The target is a DUF1330 domain-containing protein from Prochlorococcus.

Target sequence: MSKGYWIVTTTVTNPEGFGEYVQGFTTWIQSIGGKVAAKDLDAKTVEGKGGHLAVIIEFPSKEVASEAYNRADYQELSKLRWANSSETNITIMNGSVTH

Starting nanobody, numbered sequentially along its chain: QLQLVESGGGLVQAGGSLRLSCTASGFTYTMGWFRQGPGKEREFVASINRSGDSTYYADSVKGRFTISRDNAKNTLYLQMNSLKSEDTAVYYCAAWGLPPGGGLYITVYWGKGTRVTVSS

Predicted starting complex, target first:
């Protein structure tokens, strides 16, 4: 069974408002069976356009990860992210192991 | 508890320059400058990562302002050049980070601000 992931990079432009997003996100992600797999607010982008914040969110499957992004409750919460960060990239991937 | 103290504000004519400083009582956070103009919401100006090798600027100041830090002195700087009347604001230093361990939390520390007035 393969996990699903959000691979996120962004730049925080208003840390107080972004902190409100993060508090809501933390409660929300647990409610749908997800978890924070990795986080770094001091990320270094060495190629391409990224941000200071990198986060990996783990979900039970790629399908759950995709459905999570499209949920109405997440889209409402994401308004706080949009207002308080810039140059966000979110990639949804399968964590399949190559054998 | 982290404490931040800004200095370097003052009155300057349009086209002039100022350098703001912010001394932190501790080290290790992403830091940035924000400003609040008369009758406006506080807005982002610039940020710099902990190591000092990644910076980000608001479009309104890009090319005119330079953020930097000296971690040996626990000091953040903002070099402001080509100042405009629109840059008149109280400038705030901020530091924020993620706590160790699990979860996502952002702890934010603010300075009290330093006033910059740009006369026409």
């Amino acid at each position: 069974m393969s996990k699903g992931y959000w691979i996120v990079t962004t730049t925080v432009t208003n840390p107080e408002g972004f902190g409100e997003y993060v508090q809501g996100f933390t409660t929300w992600i647990q409610s749908i069976g997800g978890k924070v797999a990795a986080k770094d607010l001091d990320a270094k982008t060495v190629e391409g356009k990224g941000g200071h914040l990198a986060v990996i969110i783990e979900f039970p499957s790629k399908e759950v990860a995709s459905e999570a992004y499209n949920r109405a409750d997440y889209q409402e919460l994401s308004k706080l992210r949009w207002a308080n960060s810039s140059e966000t990239n979110i990639t949804i991937m399968n964590g399949s192991v190559t054998h | 508890q982290l404490q931040l103290v800004e200095s370097g504000g003052g009155l300057v004519q349009a086209g002039g320059s100022l350098r703001l400083s912010c001394t932190a009582s501790g080290f290790t956070y992403t830091m940035g400058w924000f400003r609040q103009g008369p009758g406006k919401e506080r807005e982002f100006v610039a940020s710099i990562n902990r190591s000092g090798d990644s910076t980000y600027y608001a479009d309104s100041v890009k090319g005119r302002f330079t953020i930097s830090r000296d971690n040996a002195k626990n000091t953040l700087y903002l070099q402001m050049n080509s100042l405009k009347s629109e840059d008149t604001a109280v400038y705030y230093c901020a530091a924020w980070g993620l706590p160790p361990g699990g979860g996502l939390y952002i702890t934010v520390y603010w300075g009290k601000g330093t006033r910059v007035t740009v006369s026409s």

All structures and binding effects here are computed rather than measured, and would need confirming by experiment.

## Trial 1: Arg50Ala

Arg50, in the binder's CDR2 loop, makes a salt bridge and a backbone hydrogen bond with target Asp42. Would you estimate that Arg50Ala improves, impairs or maintains binding?

Result: It likely improves predicted binding, and this design becomes the parent for subsequent swaps. Ala50 keeps the backbone bond and rests against Asp42, while binder Ser51 gains two hydrogen bonds to that residue. These may outweigh both the lost salt bridge and the approach of binder Asp53's like charge.

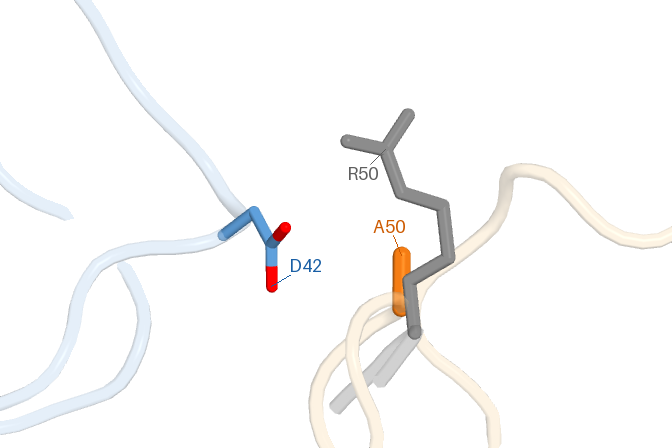
Arg50Ala beside target Asp42, with the old side chain gray, the new one orange and the target blue. In every panel, a dashed line is a polar contact in that particular model; the discussion ignores those that don't recur across predictions.

## Trial 2: Asn49Arg

Next door, Asn49 hydrogen-bonds to target Asp42 and touches His52. Does Asn49Arg weaken or strengthen binding?

Result: It weakens predicted binding, so the parent stays. Arg49 forms a salt bridge with Asp42 but approaches the target's positive Lys44, and binder Ser51 loses both bonds. The long side chain probably disrupts more than it supplies.

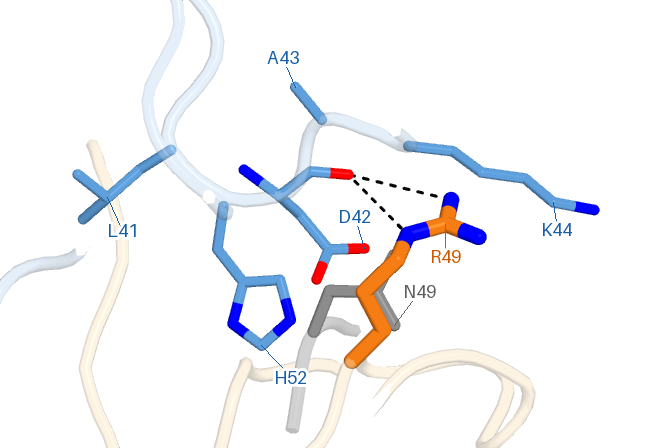
Asn49Arg among target Leu41, Asp42, Ala43, Lys44 and His52.

## Trial 3: Ser47Tyr

Ser47, at the base of CDR2, hydrogen-bonds to target His52. Is Ser47Tyr positive, negative or null for affinity?

Result: Null, most likely, for predicted affinity, and Ser47 stays. Tyrosine touches target Thr11, Val12 and His52 and bonds to Val12's backbone, but binder Asn49 loses its bond to target Asp42. Gains and losses seem to cancel.

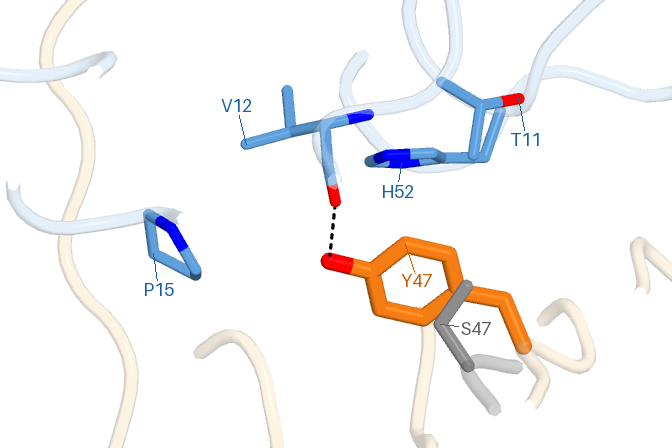
Ser47Tyr with target Thr11, Val12, Pro15 and His52.

## Trial 4: Thr55Tyr

Thr55, on the far side of CDR2, only grazes target His52. Does Thr55Tyr weaken the interaction?

Result: No, the modelled interaction is essentially unaffected, and the swap is dropped. Tyrosine also just brushes His52, suggesting that extra bulk here finds little to hold.

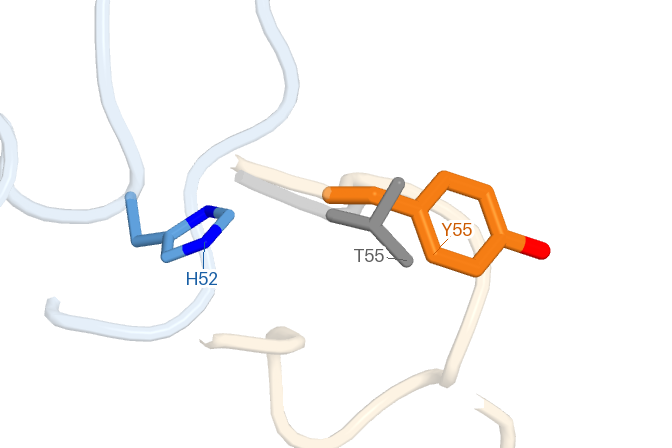
Thr55Tyr near target His52.

## Trial 5: Thr30Pro/Gly102Pro

Thr30 in CDR1 hydrogen-bonds to the backbone of target Leu41, while Gly102 in CDR3 skims target Lys39. Does Thr30Pro/Gly102Pro reduce the binder's hold?

Result: Yes, the predicted hold is reduced, and the parent stands. Pro30 touches Leu41 but cannot donate a hydrogen bond, and Pro102 has no consistent contact. Binder Asn49 and Ser51 each lose a bond to target Asp42. These losses may explain the decline, though this trial cannot separate the swaps.

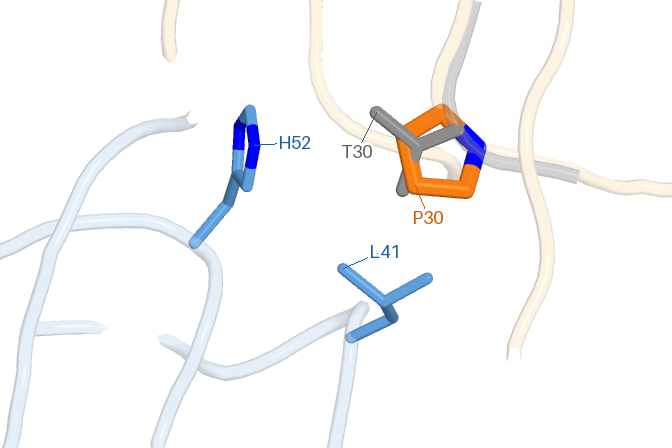
Thr30Pro with target Leu41 and His52.

## Trial 6: Ala50Trp/Ile106Leu

Binder Ala50 lies against target Asp42, and Ile106 in CDR3 against target Phe18. Does Ala50Trp/Ile106Leu bind less or more avidly than the parent?

Result: About equally avidly, by prediction, so the pair is set aside. Trp50 preserves alanine's contacts, and Leu106 adds target Pro15. Both swaps could be neutral, or one could offset the other.

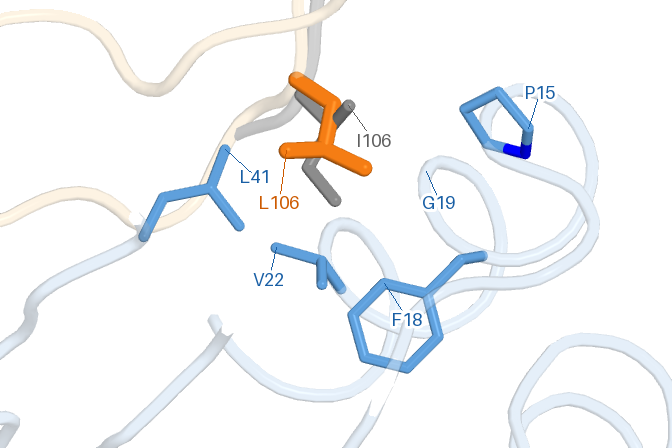
Ile106Leu with target Pro15, Phe18, Gly19, Val22 and Leu41.

## Trial 7: Asp53Gln/Tyr56Thr

In CDR2, Asp53 forms a salt bridge with target Lys44. Binder Tyr56 lies across target Thr11, Ser86 and Glu87, hydrogen-bonding to Ser86. Does Asp53Gln/Tyr56Thr improve, impair or maintain binding?

Result: It is predicted to impair binding greatly, and neither swap is kept. Gln53 touches Lys44 without pairing charges, and Thr56 reaches only Thr11, with a new hydrogen bond. Losing the salt bridge, the broad aromatic surface or both could be responsible.

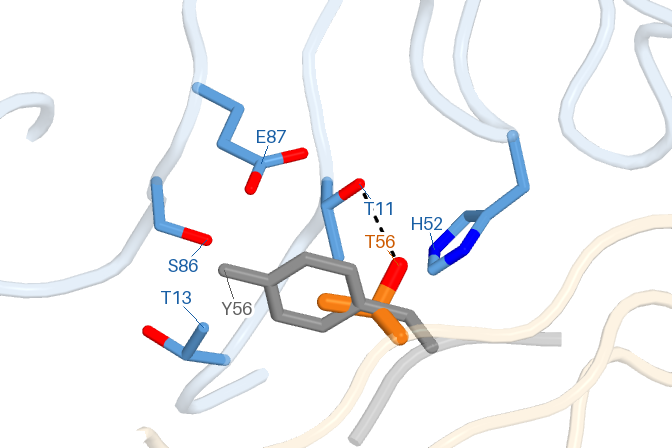
Tyr56Thr with target Thr11, Thr13, His52, Ser86 and Glu87.

## Trial 8: Gly102Pro/Ile106Leu

Back in CDR3, Gly102 scarcely meets target Lys39, and Ile106 touches target Phe18. Does Gly102Pro/Ile106Leu weaken or strengthen binding?

Result: It strengthens predicted binding, and both swaps join Ala50 in the parent. Leu106 spreads over target Pro15, Phe18 and Gly19, while Pro102 remains marginal to Lys39. Leucine may fit this helix better, and proline may stiffen the binder's loop, but neither effect is isolated.

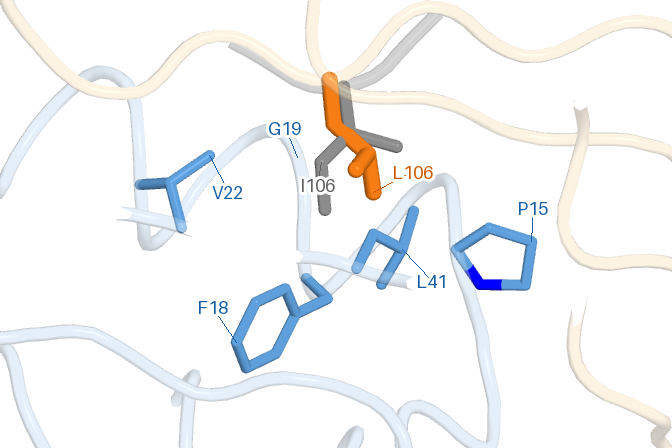
Ile106Leu shown with target Pro15, Phe18, Gly19, Val22 and Leu41.

## Trial 9: Asn49Arg

In this parent, Asn49 still bonds to target Asp42 and touches His52. Would you now rate Asn49Arg positive, negative or null for affinity?

Result: Negative, most likely, for computed affinity, so Asn49 stays. Arginine again pairs with Asp42 while crowding target Lys44, and binder Ser47 loses its bond to His52. Bulk and charge repulsion plausibly outweigh the salt bridge.

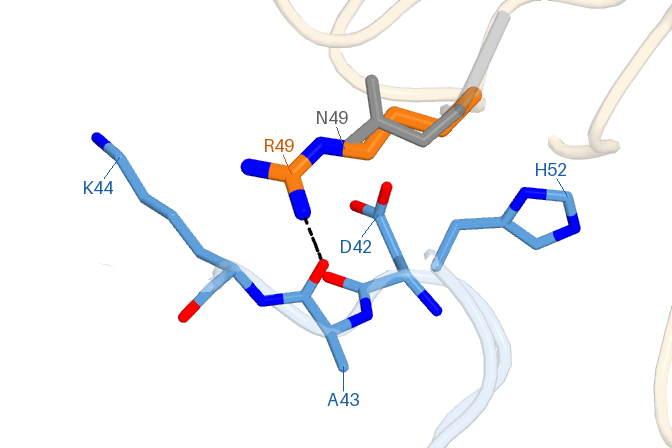
Asn49Arg with target Asp42, Ala43, Lys44 and His52.

## Trial 10: Thr30Pro

Binder Thr30 both touches target Leu41 and bonds to its backbone. Does Thr30Pro alone weaken the interaction?

Result: Yes, it weakens the modelled interaction, and Thr30 stays. Proline keeps the contact without the bond, and binder Ser47 and Asn49 lose their bonds to target His52 and Asp42. Threonine therefore seems to support the neighbouring polar network too.

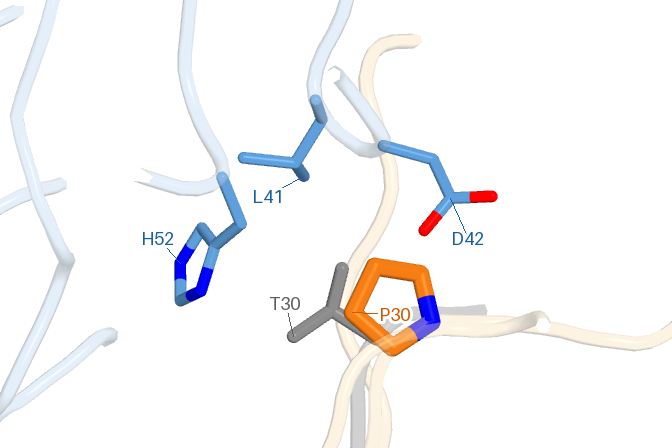
Thr30Pro beside target Leu41, Asp42 and His52.

## Trial 11: Ser47His/Gly101Gln

Binder Ser47 hydrogen-bonds to target His52, and Gly101 in CDR3 makes a backbone bond to target Lys39. Does Ser47His/Gly101Gln reduce how well the binder holds on?

Result: Yes, the expected hold is reduced, and the parent is retained. Gln101 keeps its backbone bond, while His47 touches target Thr11 and His52 without serine's hydrogen bond. Binder Ala50 also loses its bond to target Asp42. Histidine may displace CDR2, but glutamine could share the blame.

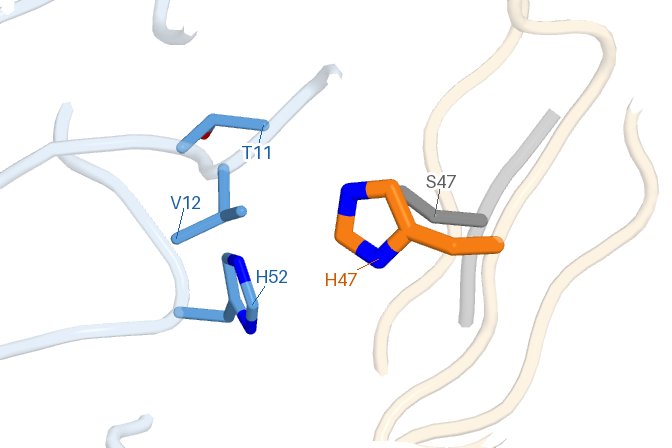
Ser47His with target Thr11, Val12 and His52.

## Trial 12: Ala50Val

Binder Ala50 holds target Asp42 through a backbone hydrogen bond. Does Ala50Val bind less or more avidly than the parent?

Result: Less avidly, by prediction, so Ala50 stays. Valine keeps the bond and adds contact with Asp42, which leaves the decline unexplained. Size alone is an unlikely cause, since tryptophan is tolerated alongside Ile106Leu. Valine's branching next to the backbone may suit this turn poorly.

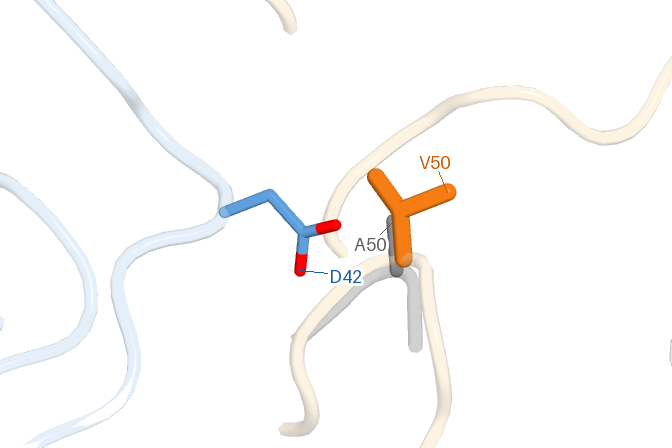
Ala50Val beside target Asp42.

## Trial 13: Pro99Arg

Pro99 in CDR3 makes a backbone hydrogen bond to target Lys39. Would you expect Pro99Arg to improve, impair or maintain binding?

Result: It likely improves predicted binding, and Arg99 enters the parent. Arginine keeps the bond and adds no contact itself. Binder Leu98 now touches target Asp40, while binder Tyr56 loses packing against target Ser86. The contacts offer no clear explanation, though removing proline's constraint may let the loop settle better.

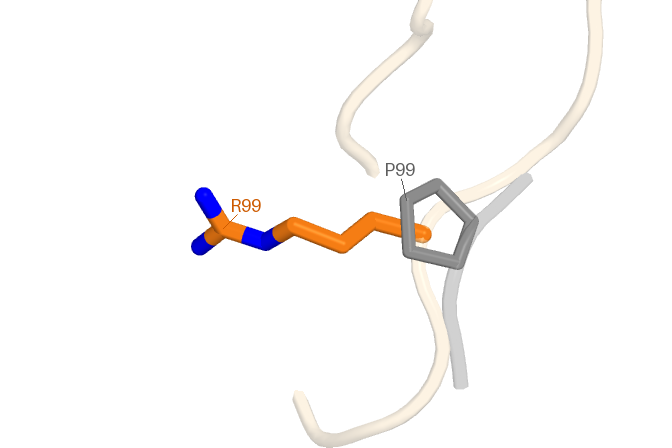
Pro99Arg, with no target residue close enough to be drawn.

## Trial 14: Trp96Tyr/Gly103Gln

Also in CDR3, Trp96 rests on target Val12 and Pro15, and Gly103 makes a backbone bond to target Lys39. Does Trp96Tyr/Gly103Gln weaken or strengthen binding?

Result: It weakens predicted binding, and both swaps are dropped. Both positions keep their contacts, with Tyr96 adding target His52 and Gln103 adding target Thr26. However, binder Phe34 and Val108 lose contact with target Thr13 and Glu16, respectively. A smaller ring or the loss of glycine's flexibility may shift the fit.

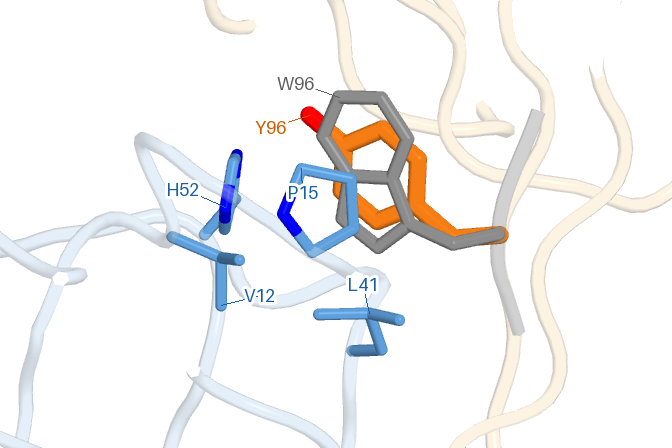
Trp96Tyr among target Val12, Pro15, Leu41 and His52.

## Trial 15: Thr55Asn

Binder Thr55 still makes only glancing contact with target His52. Is Thr55Asn positive, negative or null for affinity?

Result: Null, most likely, for predicted affinity, and Thr55 stays. Asparagine engages His52 as little as threonine or tyrosine does, so this side chain appears peripheral.

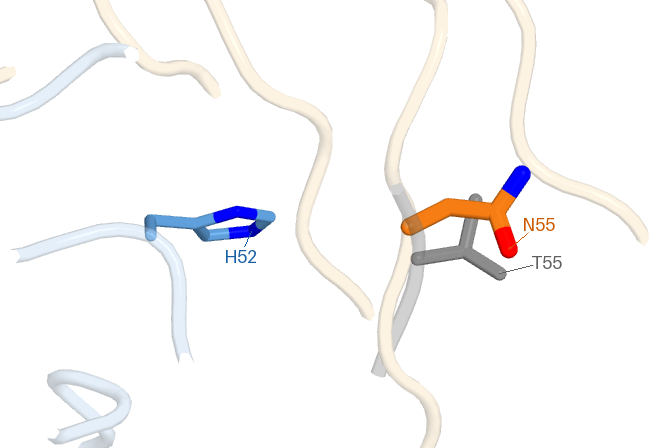
Thr55Asn near target His52.

## Trial 16: Gly97Asp/Leu106Glu

In CDR3, Gly97 just brushes target Leu41, while Leu106 covers target Pro15, Phe18 and Gly19. Does Gly97Asp/Leu106Glu weaken the interaction?

Result: Yes, it greatly weakens the predicted interaction, and the parent stands. The binder can no longer be placed reliably on the target, so its new contacts are unknown. Burying negative charge against a nonpolar surface is a plausible cause, though either swap could dominate.

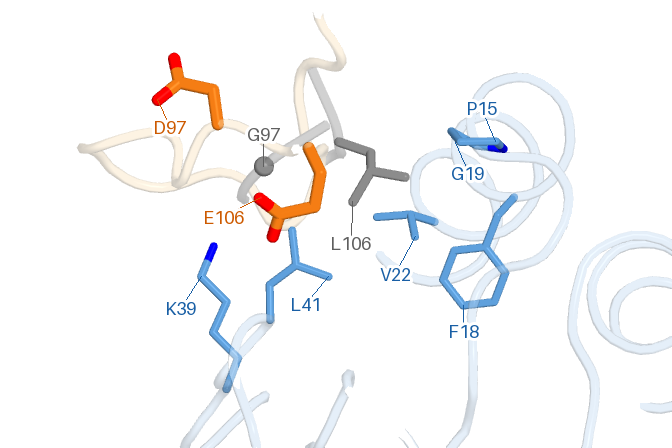
Gly97Asp/Leu106Glu with target Pro15, Phe18, Gly19, Val22, Lys39 and Leu41.

## What does this target want?

The best design carries Arg50Ala/Pro99Arg/Gly102Pro/Ile106Leu. It is predicted to bind far better than the starting nanobody, with a confidently modelled interface.

Final sequence: QLQLVESGGGLVQAGGSLRLSCTASGFTYTMGWFRQGPGKEREFVASINASGDSTYYADSVKGRFTISRDNAKNTLYLQMNSLKSEDTAVYYCAAWGLRPGPGLYLTVYWGKGTRVTVSS

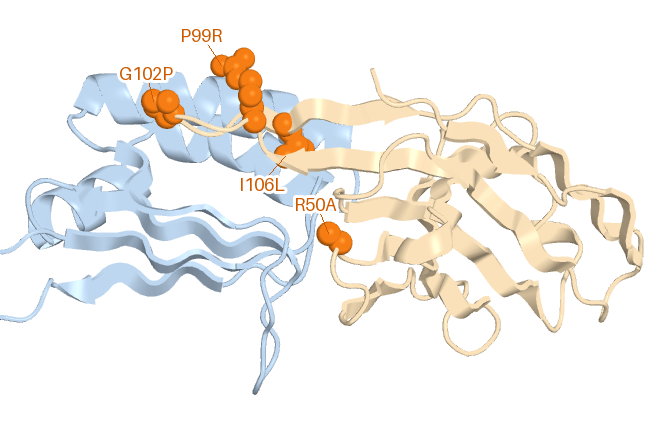
The final complex, with the target pale blue, the binder pale orange and the changed side chains as orange spheres.

The predictions favor nonpolar CDR3 side chains over the target's helix and adjoining surface. Binder Trp96, Leu98 and Leu106 supply these, along with the untested Leu104, which meets target Val22, Phe25, Val36 and Val55. Binder positions 99, 101 and 103 hold target Lys39 through backbone bonds. In this loop, arginine is favored over proline at 99, and Pro102 is favored together with Leu106.

Around target Leu41, Asp42 and His52, the predictions favor compact hydrogen-bonding residues on the binder: Thr30, Ser47, Asn49 and Ser51, with alanine at 50. Binder Asp53 and Tyr56 are best retained, though they are tested only together, while position 55 tolerates change.

The predictions argue against arginine at 49, proline at 30, valine or arginine at 50, and the pairs Ser47His/Gly101Gln and Trp96Tyr/Gly103Gln. They strongly disfavor acids at 97 and 106 together. Against this target, preserving the hydrogen-bond network and nonpolar fit appears to matter more than adding contacts.